# Reading a minibinder's interface with glucose-specific enzyme IIA

The surface this binder covers combines a patch of hydrophobic side chains, a neighbouring pair of histidines and several acidic residues. It belongs to the glucose-specific phosphotransferase enzyme IIA component from Bacillota. The 80-residue binder meets it mainly through its first and third helices.

Target sequence: MFSFFKKKEAPVEENKTPVLTAYLSGKVIPIDEVKDEVFSSKALGDGLGIEPEGNVIVAPCAGTVSALMEGSKHAVGLTLSNGAEILIHEGIDTVNMEGEGFKYFVKEGQKVNAGDKLLQFDSEKIKAHGYETTCIFVVTNGDEYPDMKLHTGMDAVQGETVIAEF

Starting binder: DEEKLRRIIELFRELRKLRAEFRKLRKKGEDPSEVVERFRSVLGELKEVLKSVGKSSSFSDYRYFIHIFRLQFRRAEASQ

The predicted pose of the binder on its target:
Amino acid sequence: MFSFFKKKEAPVEENKTPVLTAYLSGKVIPIDEVKDEVFSSKALGDGLGIEPEGNVIVAPCAGTVSALMEGSKHAVGLTLSNGAEILIHEGIDTVNMEGEGFKYFVKEGQKVNAGDKLLQFDSEKIKAHGYETTCIFVVTNGDEYPDMKLHTGMDAVQGETVIAEF
Amino acid sequence: DEEKLRRIIELFRELRKLRAEFRKLRKKGEDPSEVVERFRSVLGELKEVLKSVGKSSSFSDYRYFIHIFRLQFRRAEASQ
């Protein structure tokens, strides 16, 4: 349980160096190990994957919901206060499930805080279609943030384990 | 096929480069019109490559990535 001093000391100003916590519990893998060449080649930006141990994706940091996929509901975009554009994408080829087993908790334009629920997915339905459940995280404008650090290779606890620092 | 996948990867990388160039020009107060035209041209080419390979599970997702990049660029154009 975190100290309530942490909450009371949150700055009013934009956080230029946000610290991002895990959006899911599970093993954090380097983007190179994601089984999709568009993601693993960093064509969409640098990032990582989490092999999920849960079914609800939470916000890794405060931000604004900037993109949703209303038909398939498998991905969510966030714009952070420092201008970073993140995309969290559940599974591989899961767009083809056409929303089956996916549910949003947020609307486009909604402000969120770290730990707020973003989307729910059904891992068993994803596996039943023969798709990977790896949840991919990329920073599409990450080239603009040369000091950004990504942390991979560990087992993450949702809402606690740091996965990225700006 | 592999050649088309390589081209898709290159075009997405180009979109990211053009977004970075756009923001750099905006910070300098320089005219970004040429970069905007290139960005739209790259999006157009990406759409054409996707049409040429026909429908597969992999390509449905790429159409959503194109949409996301377009939205992000429009927001960058509209922001201060």
């Amino acid at each position: 349980m975190f100290s309530f001093f942490k909450k009371k000391e949150a700055p009013v100003e934009e956080n230029k160096t946000p610290v991002l916590t895990a959006y899911l519990s599970g093993k954090v893998i380097p983007i190179d190990e994601v089984k999709d060449e568009v993601f693993s080649s960093k064509a969409l930006g640098d990032g990582l994957g989490i092999e999920p141990e849960g079914n609800v994706i939470v916000a890794p940091c405060a931000g604004t919901v900037s993109a949703l996929m209303e038909g398939s509901k498998h991905a969510v975009g966030l714009t952070l206060s420092n201008g970073a554009e993140i995309l969290i994408h559940e599974g591989i080829d899961t767009v083809n499930m056409e929303g089956e087993g996916f549910k949003y908790f947020v609307k486009e334009g909604q402000k969120v805080n770290a730990g707020d629920k973003l989307l729910q997915f059904d891992s068993e339905k994803i596996k039943a279609h023969g798709y990977e459940t790896t949840c991919i995280f990329v920073v599409t404008n990450g080239d603009e943030y040369p000091d950004m650090k990504l942390h991979t290779g560990m087992d993450a606890v949702q809402g606690e384990t740091v996965i990225a620092e700006f | 096929d592999e050649e088309k996948l390589r081209r898709i990867i290159e075009l997405f990388r180009e979109l990211r480069k053009l977004r970075a160039e756009f923001r750099k020009l905006r910070k300098k107060g320089e005219d970004p019109s040429e970069v905007v035209e290139r960005f739209r041209s790259v999006l157009g080419e990406l759409k054409e490559v996707l049409k040429s390979v026909g429908k597969s599970s992999s390509f449905s997702d790429y159409r959503y990535f194109i949409h996301i990049f377009r939205l992000q660029f429009r927001r960058a154009e509209a922001s201060q």

Every structure and binding outcome here is computed by a model rather than measured. Each trial alters the running best, initially the starting binder, and is compared with it.

## Trial 1: tyrosine 64 to phenylalanine

Problem: Tyr64, in the binder's third helix, rests against target Met69. Does changing it to phenylalanine help or harm binding?

Solution: It is predicted to help, and the replacement is carried forward. Phe64 keeps target Met69 and adds Ala67, Leu68 and Ala75. Without its hydroxyl, the ring probably settles more easily into this nonpolar patch.

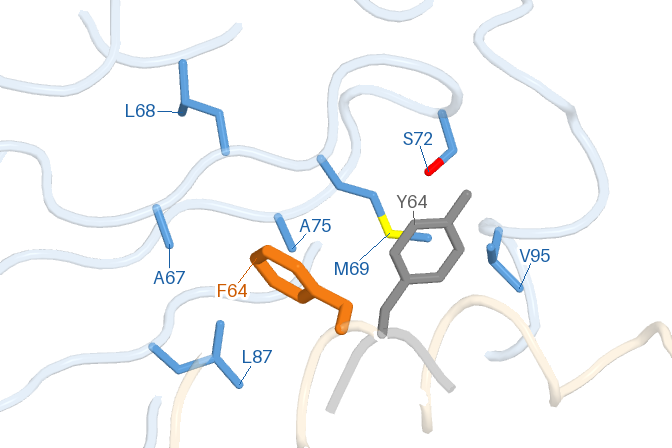
Tyrosine 64 to phenylalanine, with the old side chain gray, the new one orange and target residues, including Ala67, Leu68, Met69 and Ala75, blue. In every panel, a dashed line is a polar contact in that particular model; the text follows the consensus of the predictions, so the two can differ.

## Trial 2: arginine 16 to alanine, aspartate 61 to asparagine

Problem: In the binder's first helix, Arg16 hydrogen-bonds to the target's Lys42 backbone, touches Leu44 and Gly45, and pairs with Asp143. In its third, Asp61 hydrogen-bonds to target His74 and His89 and touches Val95. What is the likely effect of alanine and asparagine, respectively?

Solution: A large predicted loss in binding. Ala16 has no lasting contact, and Asn61 only grazes target Asp36, His89, Asp93 and Val95. Both polar networks disappear, so either replacement could be responsible.

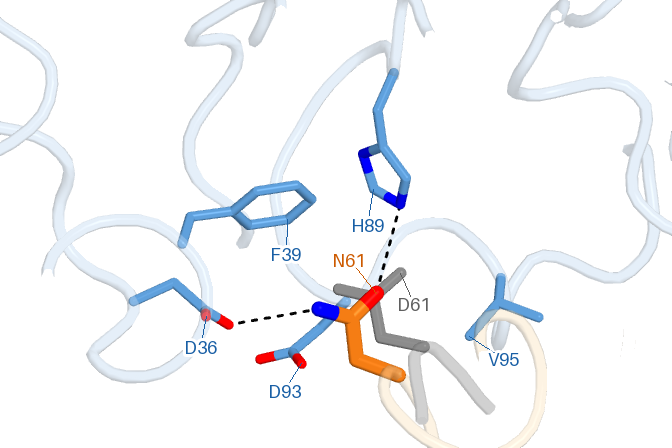
Aspartate 61 to asparagine near target Asp36, His89, Asp93 and Val95, with the old binder overlaid on the new pose.

## Trial 3: serine 57 to threonine

Problem: Ser57, in a binder loop, hydrogen-bonds through its backbone to target Asn96. Would threonine give us a better binder?

Solution: No, a roughly equivalent one is predicted, so serine stays. Thr57 only brushes target Asn96, suggesting that the backbone bond contributes little.

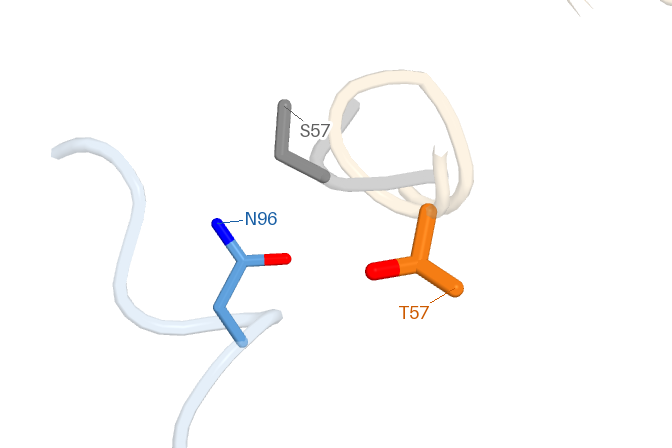
Serine 57 to threonine beside target Asn96.

## Trial 4: aspartate 61 to isoleucine, arginine 75 to glutamine

Problem: Binder Asp61 engages the target histidines, while Arg75, further along the helix, forms a salt bridge with target Glu85. Do isoleucine at 61 and glutamine at 75 help or harm?

Solution: They harm predicted binding greatly. Ile61 lies against target Val38, Phe39 and Leu44, and Gln75 finds no steady partner. Nonpolar contact apparently cannot repay the lost polar interactions, though the two replacements' shares are unknown.

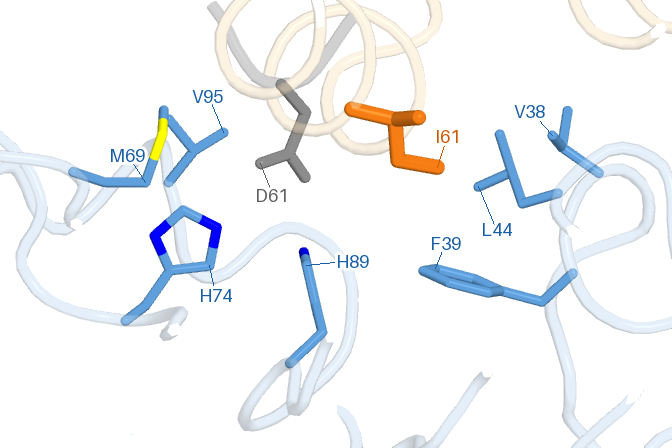
Aspartate 61 to isoleucine among target Val38, Phe39, Leu44, His74 and His89.

## Trial 5: serine 57 to tyrosine

Problem: Return to binder Ser57 and its backbone bond to target Asn96. What is tyrosine likely to do?

Solution: A loss in binding is expected. Tyr57 keeps the bond and leans on target Asp93 and Asn96, while binder Arg19 loses a salt bridge to target Glu144. These contacts do not clearly explain the loss.

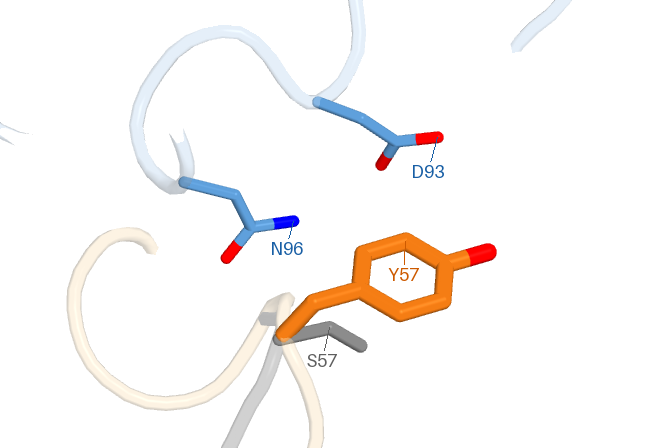
Serine 57 to tyrosine beside target Asp93 and Asn96.

## Trial 6: aspartate 61 to leucine, phenylalanine 65 to asparagine

Problem: One helical turn from the histidine-bound Asp61, binder Phe65 nestles among target Phe39, Leu44, Leu87 and His89. Would leucine at 61 with asparagine at 65 make a better binder?

Solution: No, a far worse one in the model. The binder shifts, Leu61 meets target Val38, Phe39 and Leu44, and Asn65 scarcely reaches Leu44. Losing hydrogen bonds and aromatic packing together may unseat the helix.

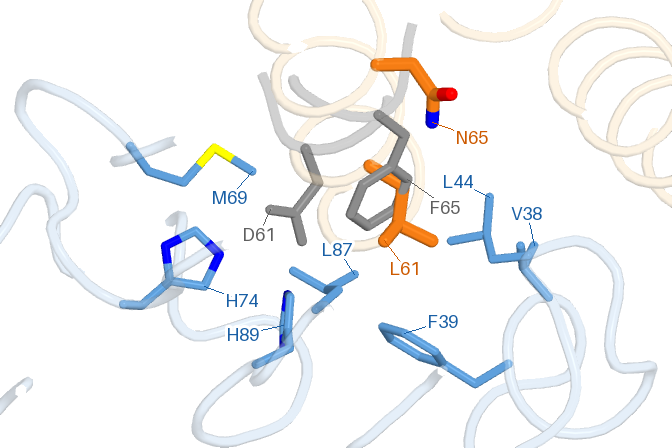
Aspartate 61 to leucine and phenylalanine 65 to asparagine, with target Phe39, Leu44, His74, Leu87 and His89.

## Trial 7: arginine 16 to lysine

Problem: Binder Arg16 spans the target's Lys42 backbone, Leu44, Gly45 and Asp143. Does lysine, also positively charged, help or harm?

Solution: It harms predicted binding. Lys16 keeps the backbone bond and touches target Ala43, but loses the other contacts, including the salt bridge. Arginine's longer reach and branched tip probably let it serve several partners at once.

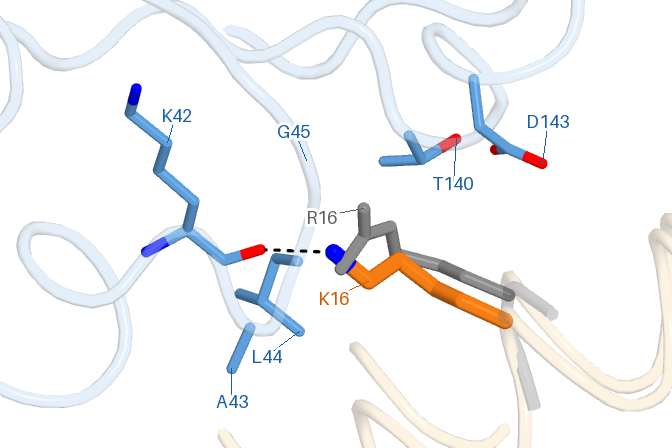
Arginine 16 to lysine with target Lys42, Ala43, Leu44, Gly45 and Asp143.

## Trial 8: phenylalanine 65 to leucine

Problem: Binder Phe65 contacts target Phe39, Leu44, Leu87 and His89. What should we expect from leucine?

Solution: A large loss in computed binding. Leu65 retains target Phe39 and Leu44 but misses Leu87 and His89, and binder Arg16 loses its bond to target Lys42. Hydrophobicity alone seems insufficient without the breadth of a ring.

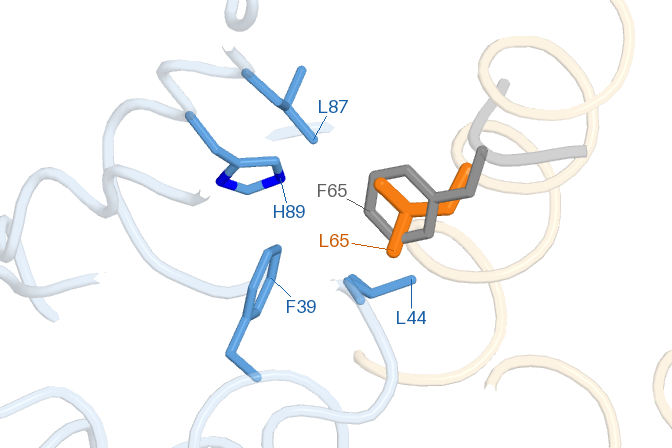
Phenylalanine 65 to leucine among target Phe39, Leu44, Leu87 and His89.

## Trial 9: phenylalanine 12 to methionine

Problem: Phe12, in the binder's first helix, covers target Ala43 and Leu44. Would ordering the methionine version get us a better binder?

Solution: No, the prediction is a much worse one. Met12 keeps both partners and adds target Val38, so its own contacts do not explain the result. Elsewhere, binder Ile68 leaves target Leu87 and binder Arg75 leaves target Glu85. Perhaps a rigid ring supports the interface better than a flexible chain.

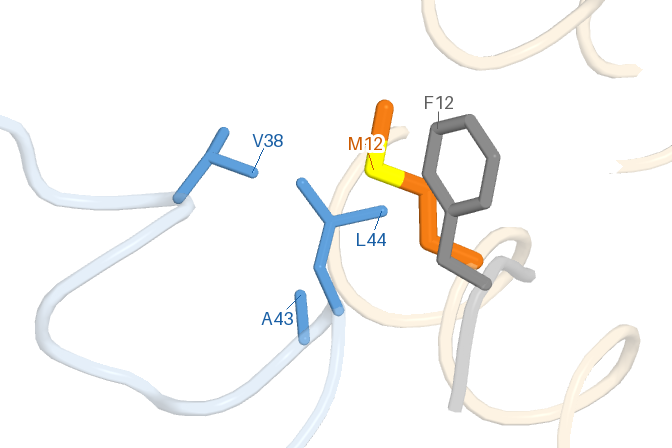
Phenylalanine 12 to methionine beside target Val38, Ala43 and Leu44.

## Trial 10: glutamate 2 to arginine

Problem: Glu2, at the start of the binder's first helix, has no persistent target contact. Does arginine help or harm?

Solution: It helps in the model and joins the running best. Arg2 forms a salt bridge with target Glu37, although binder Arg19 loses its bridge to target Glu144. Offering a positive charge to this acidic edge plausibly accounts for the gain.

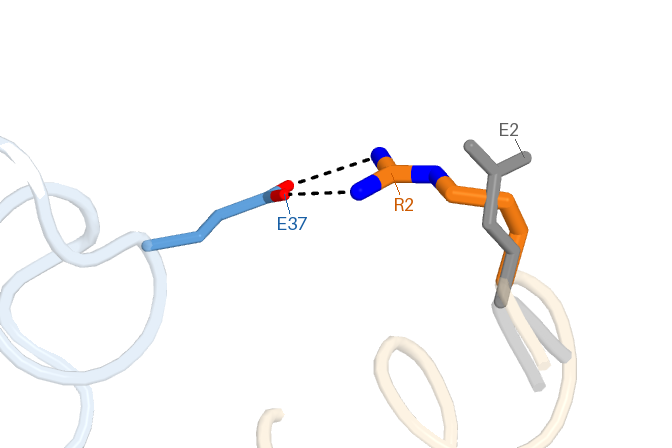
Glutamate 2 to arginine beside target Glu37.

## Trial 11: serine 60 to glutamine

Problem: In the running best, third-helix Ser60 only skims target Met69 and Val95. What is the likely effect of glutamine?

Solution: No real change is predicted, and serine remains. Gln60 rests on target Val95, but the contact may be too modest to outweigh restraining a longer side chain.

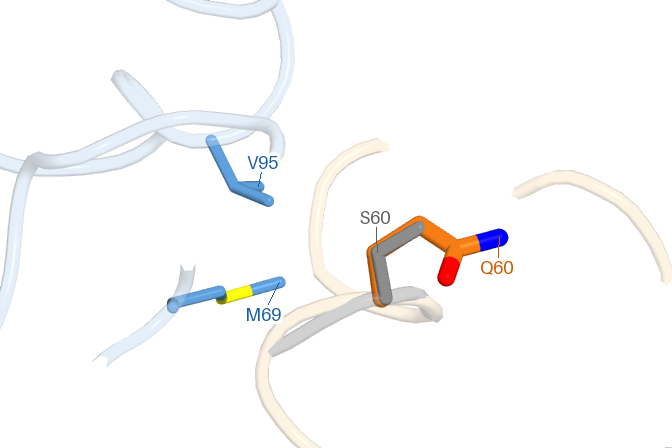
Serine 60 to glutamine near target Met69 and Val95.

## Trial 12: phenylalanine 65 to glutamine

Problem: Binder Phe65 still sits among target Phe39, Leu44, Leu87 and His89. Would glutamine give us a better binder?

Solution: No, a far poorer one is predicted. Of those target partners, Gln65 keeps only Leu44. A flexible polar amide probably covers this largely nonpolar site badly.

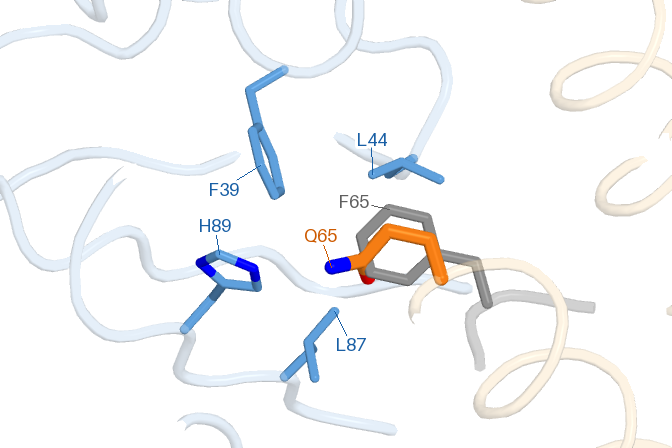
Phenylalanine 65 to glutamine among target Phe39, Leu44, Leu87 and His89.

## Trial 13: arginine 23 to glutamine, glutamine 72 to arginine

Problem: The binder's first-helix Arg23 pairs with target Glu144, and its third-helix Gln72 touches target Glu85 and hydrogen-bonds to Thr140. Does exchanging these side chains help or harm?

Solution: Neither, really, according to the model, so the running best stands. Gln23 touches target Glu144 without a salt bridge, while binder Arg72 and Arg19 both gain bridges to target Glu85. Gains and losses may cancel.

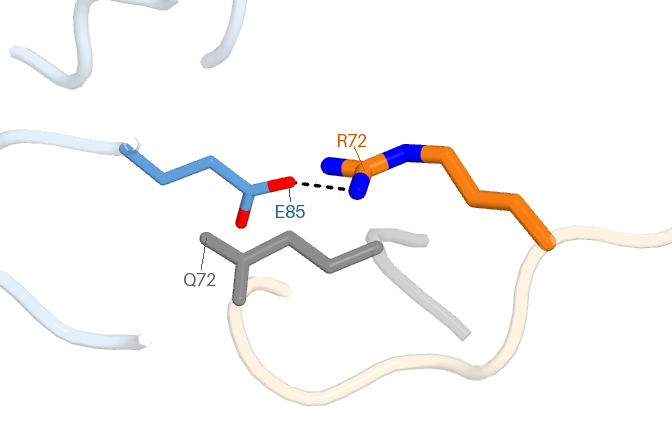
Glutamine 72 to arginine beside target Glu85, with the old binder overlaid on the new pose.

## Trial 14: arginine 19 to glutamine, phenylalanine 65 to tyrosine

Problem: Arg19, in the binder's first helix, now bonds to the target's Thr140 backbone and touches Asn141. Binder Phe65 lies against target Phe39, Leu44, Leu87 and His89. What are glutamine at 19 and tyrosine at 65 likely to do?

Solution: A gain in binding is predicted, and both are carried forward. Gln19 hydrogen-bonds to target Glu144. Tyr65 preserves the ring's packing and adds a hydrogen bond to target His89. A hydroxyl plausibly suits the site's polar edge, but neither replacement is tested alone, so the credit belongs to the pair.

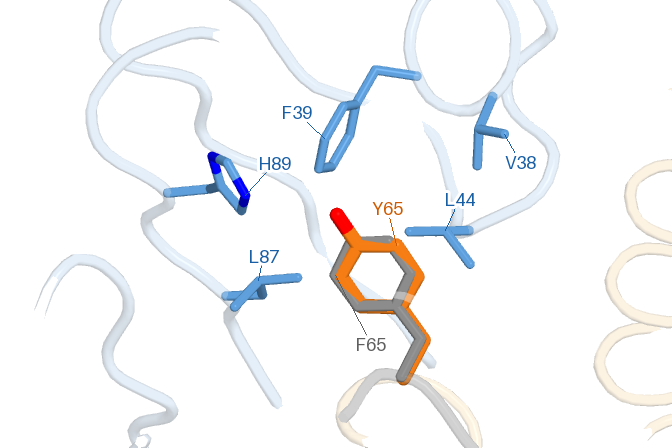
Phenylalanine 65 to tyrosine among target Val38, Phe39, Leu44, Leu87 and His89.

## Trial 15: arginine 13 to lysine

Problem: The binder's first-helix Arg13 hydrogen-bonds to the backbone of target Ser41. Would lysine make a better binder?

Solution: No, a comparable one is expected, and arginine stays. Lys13 keeps the bond and lies along target Ser41 and Ala43. Either side chain seems able to supply the donor.

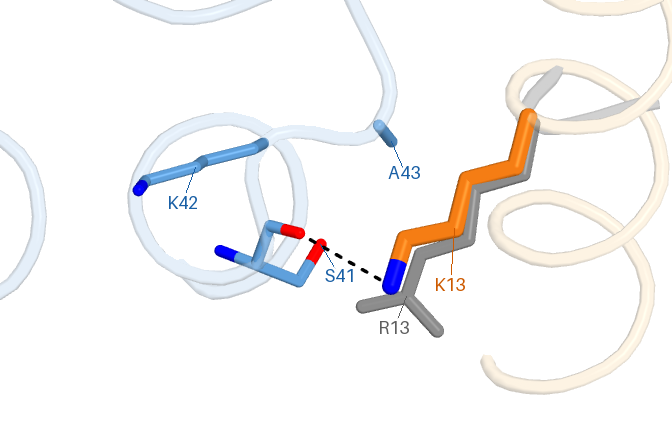
Arginine 13 to lysine beside target Ser41, Lys42 and Ala43.

## Trial 16: aspartate 61 to leucine

Problem: Binder Asp61 bonds to target His74 and His89 and touches Val95. Does leucine, on its own, help or harm?

Solution: It severely harms predicted binding. Leu61 meets target Phe39 and Leu44, the histidine bonds vanish and the binder shifts. This trial isolates position 61, and suggests that its carboxylate holds the binder in register.

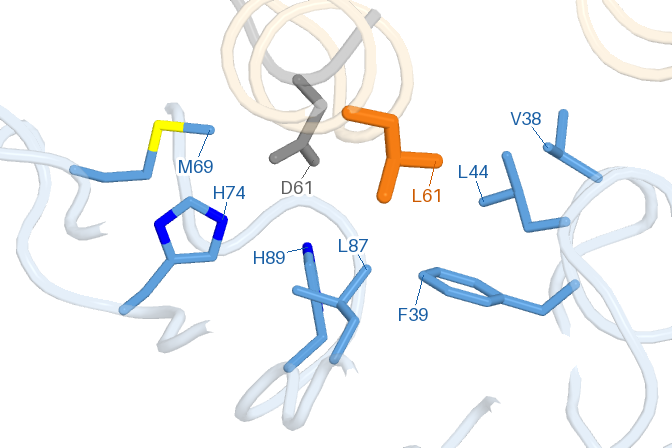
Aspartate 61 to leucine with target Phe39, Leu44, His74 and His89.

## The resulting design

The overall best combines tyrosine 64 to phenylalanine, glutamate 2 to arginine, arginine 19 to glutamine and phenylalanine 65 to tyrosine. It is predicted to bind far better than the start, and its interface is modelled with confidence.

Final binder: DREKLRRIIELFRELRKLQAEFRKLRKKGEDPSEVVERFRSVLGELKEVLKSVGKSSSFSDYRFYIHIFRLQFRRAEASQ

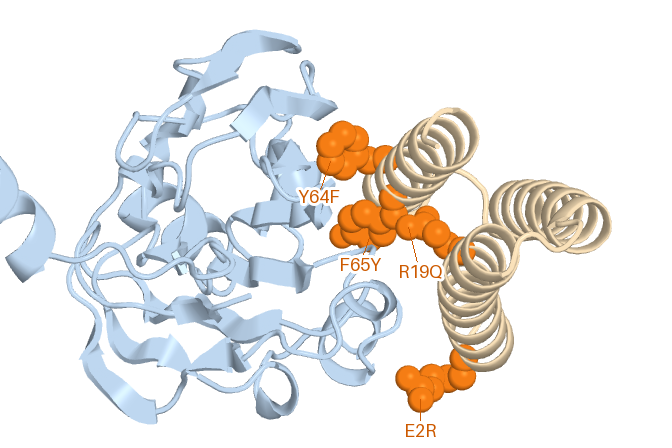
The final complex, with the target pale blue, the binder pale orange and side chains that differ from the start as orange spheres.

## What this target wants from a binder

The predictions favor aspartate at binder position 61, facing target His74 and His89, with aromatic rings nearby. They prefer phenylalanine at 12 over target Ala43 and Leu44, phenylalanine at 64 against the patch around target Met69, and a ring at 65 reaching from target Phe39 to His89. Tyrosine there fares best, in company with glutamine at 19.

Around this core, they favor arginine at binder positions 2 and 16, opposite target Glu37 and Asp143. Binder positions 13, 57 and 60 tolerate lysine, threonine and glutamine, respectively, without predicted benefit.

The predictions argue against hydrophobic side chains at 61, nonaromatic ones at 65, methionine at 12, lysine at 16 and tyrosine at 57. At the positions that carry this interface, they favor matching shape and reach as well as charge or hydrophobicity.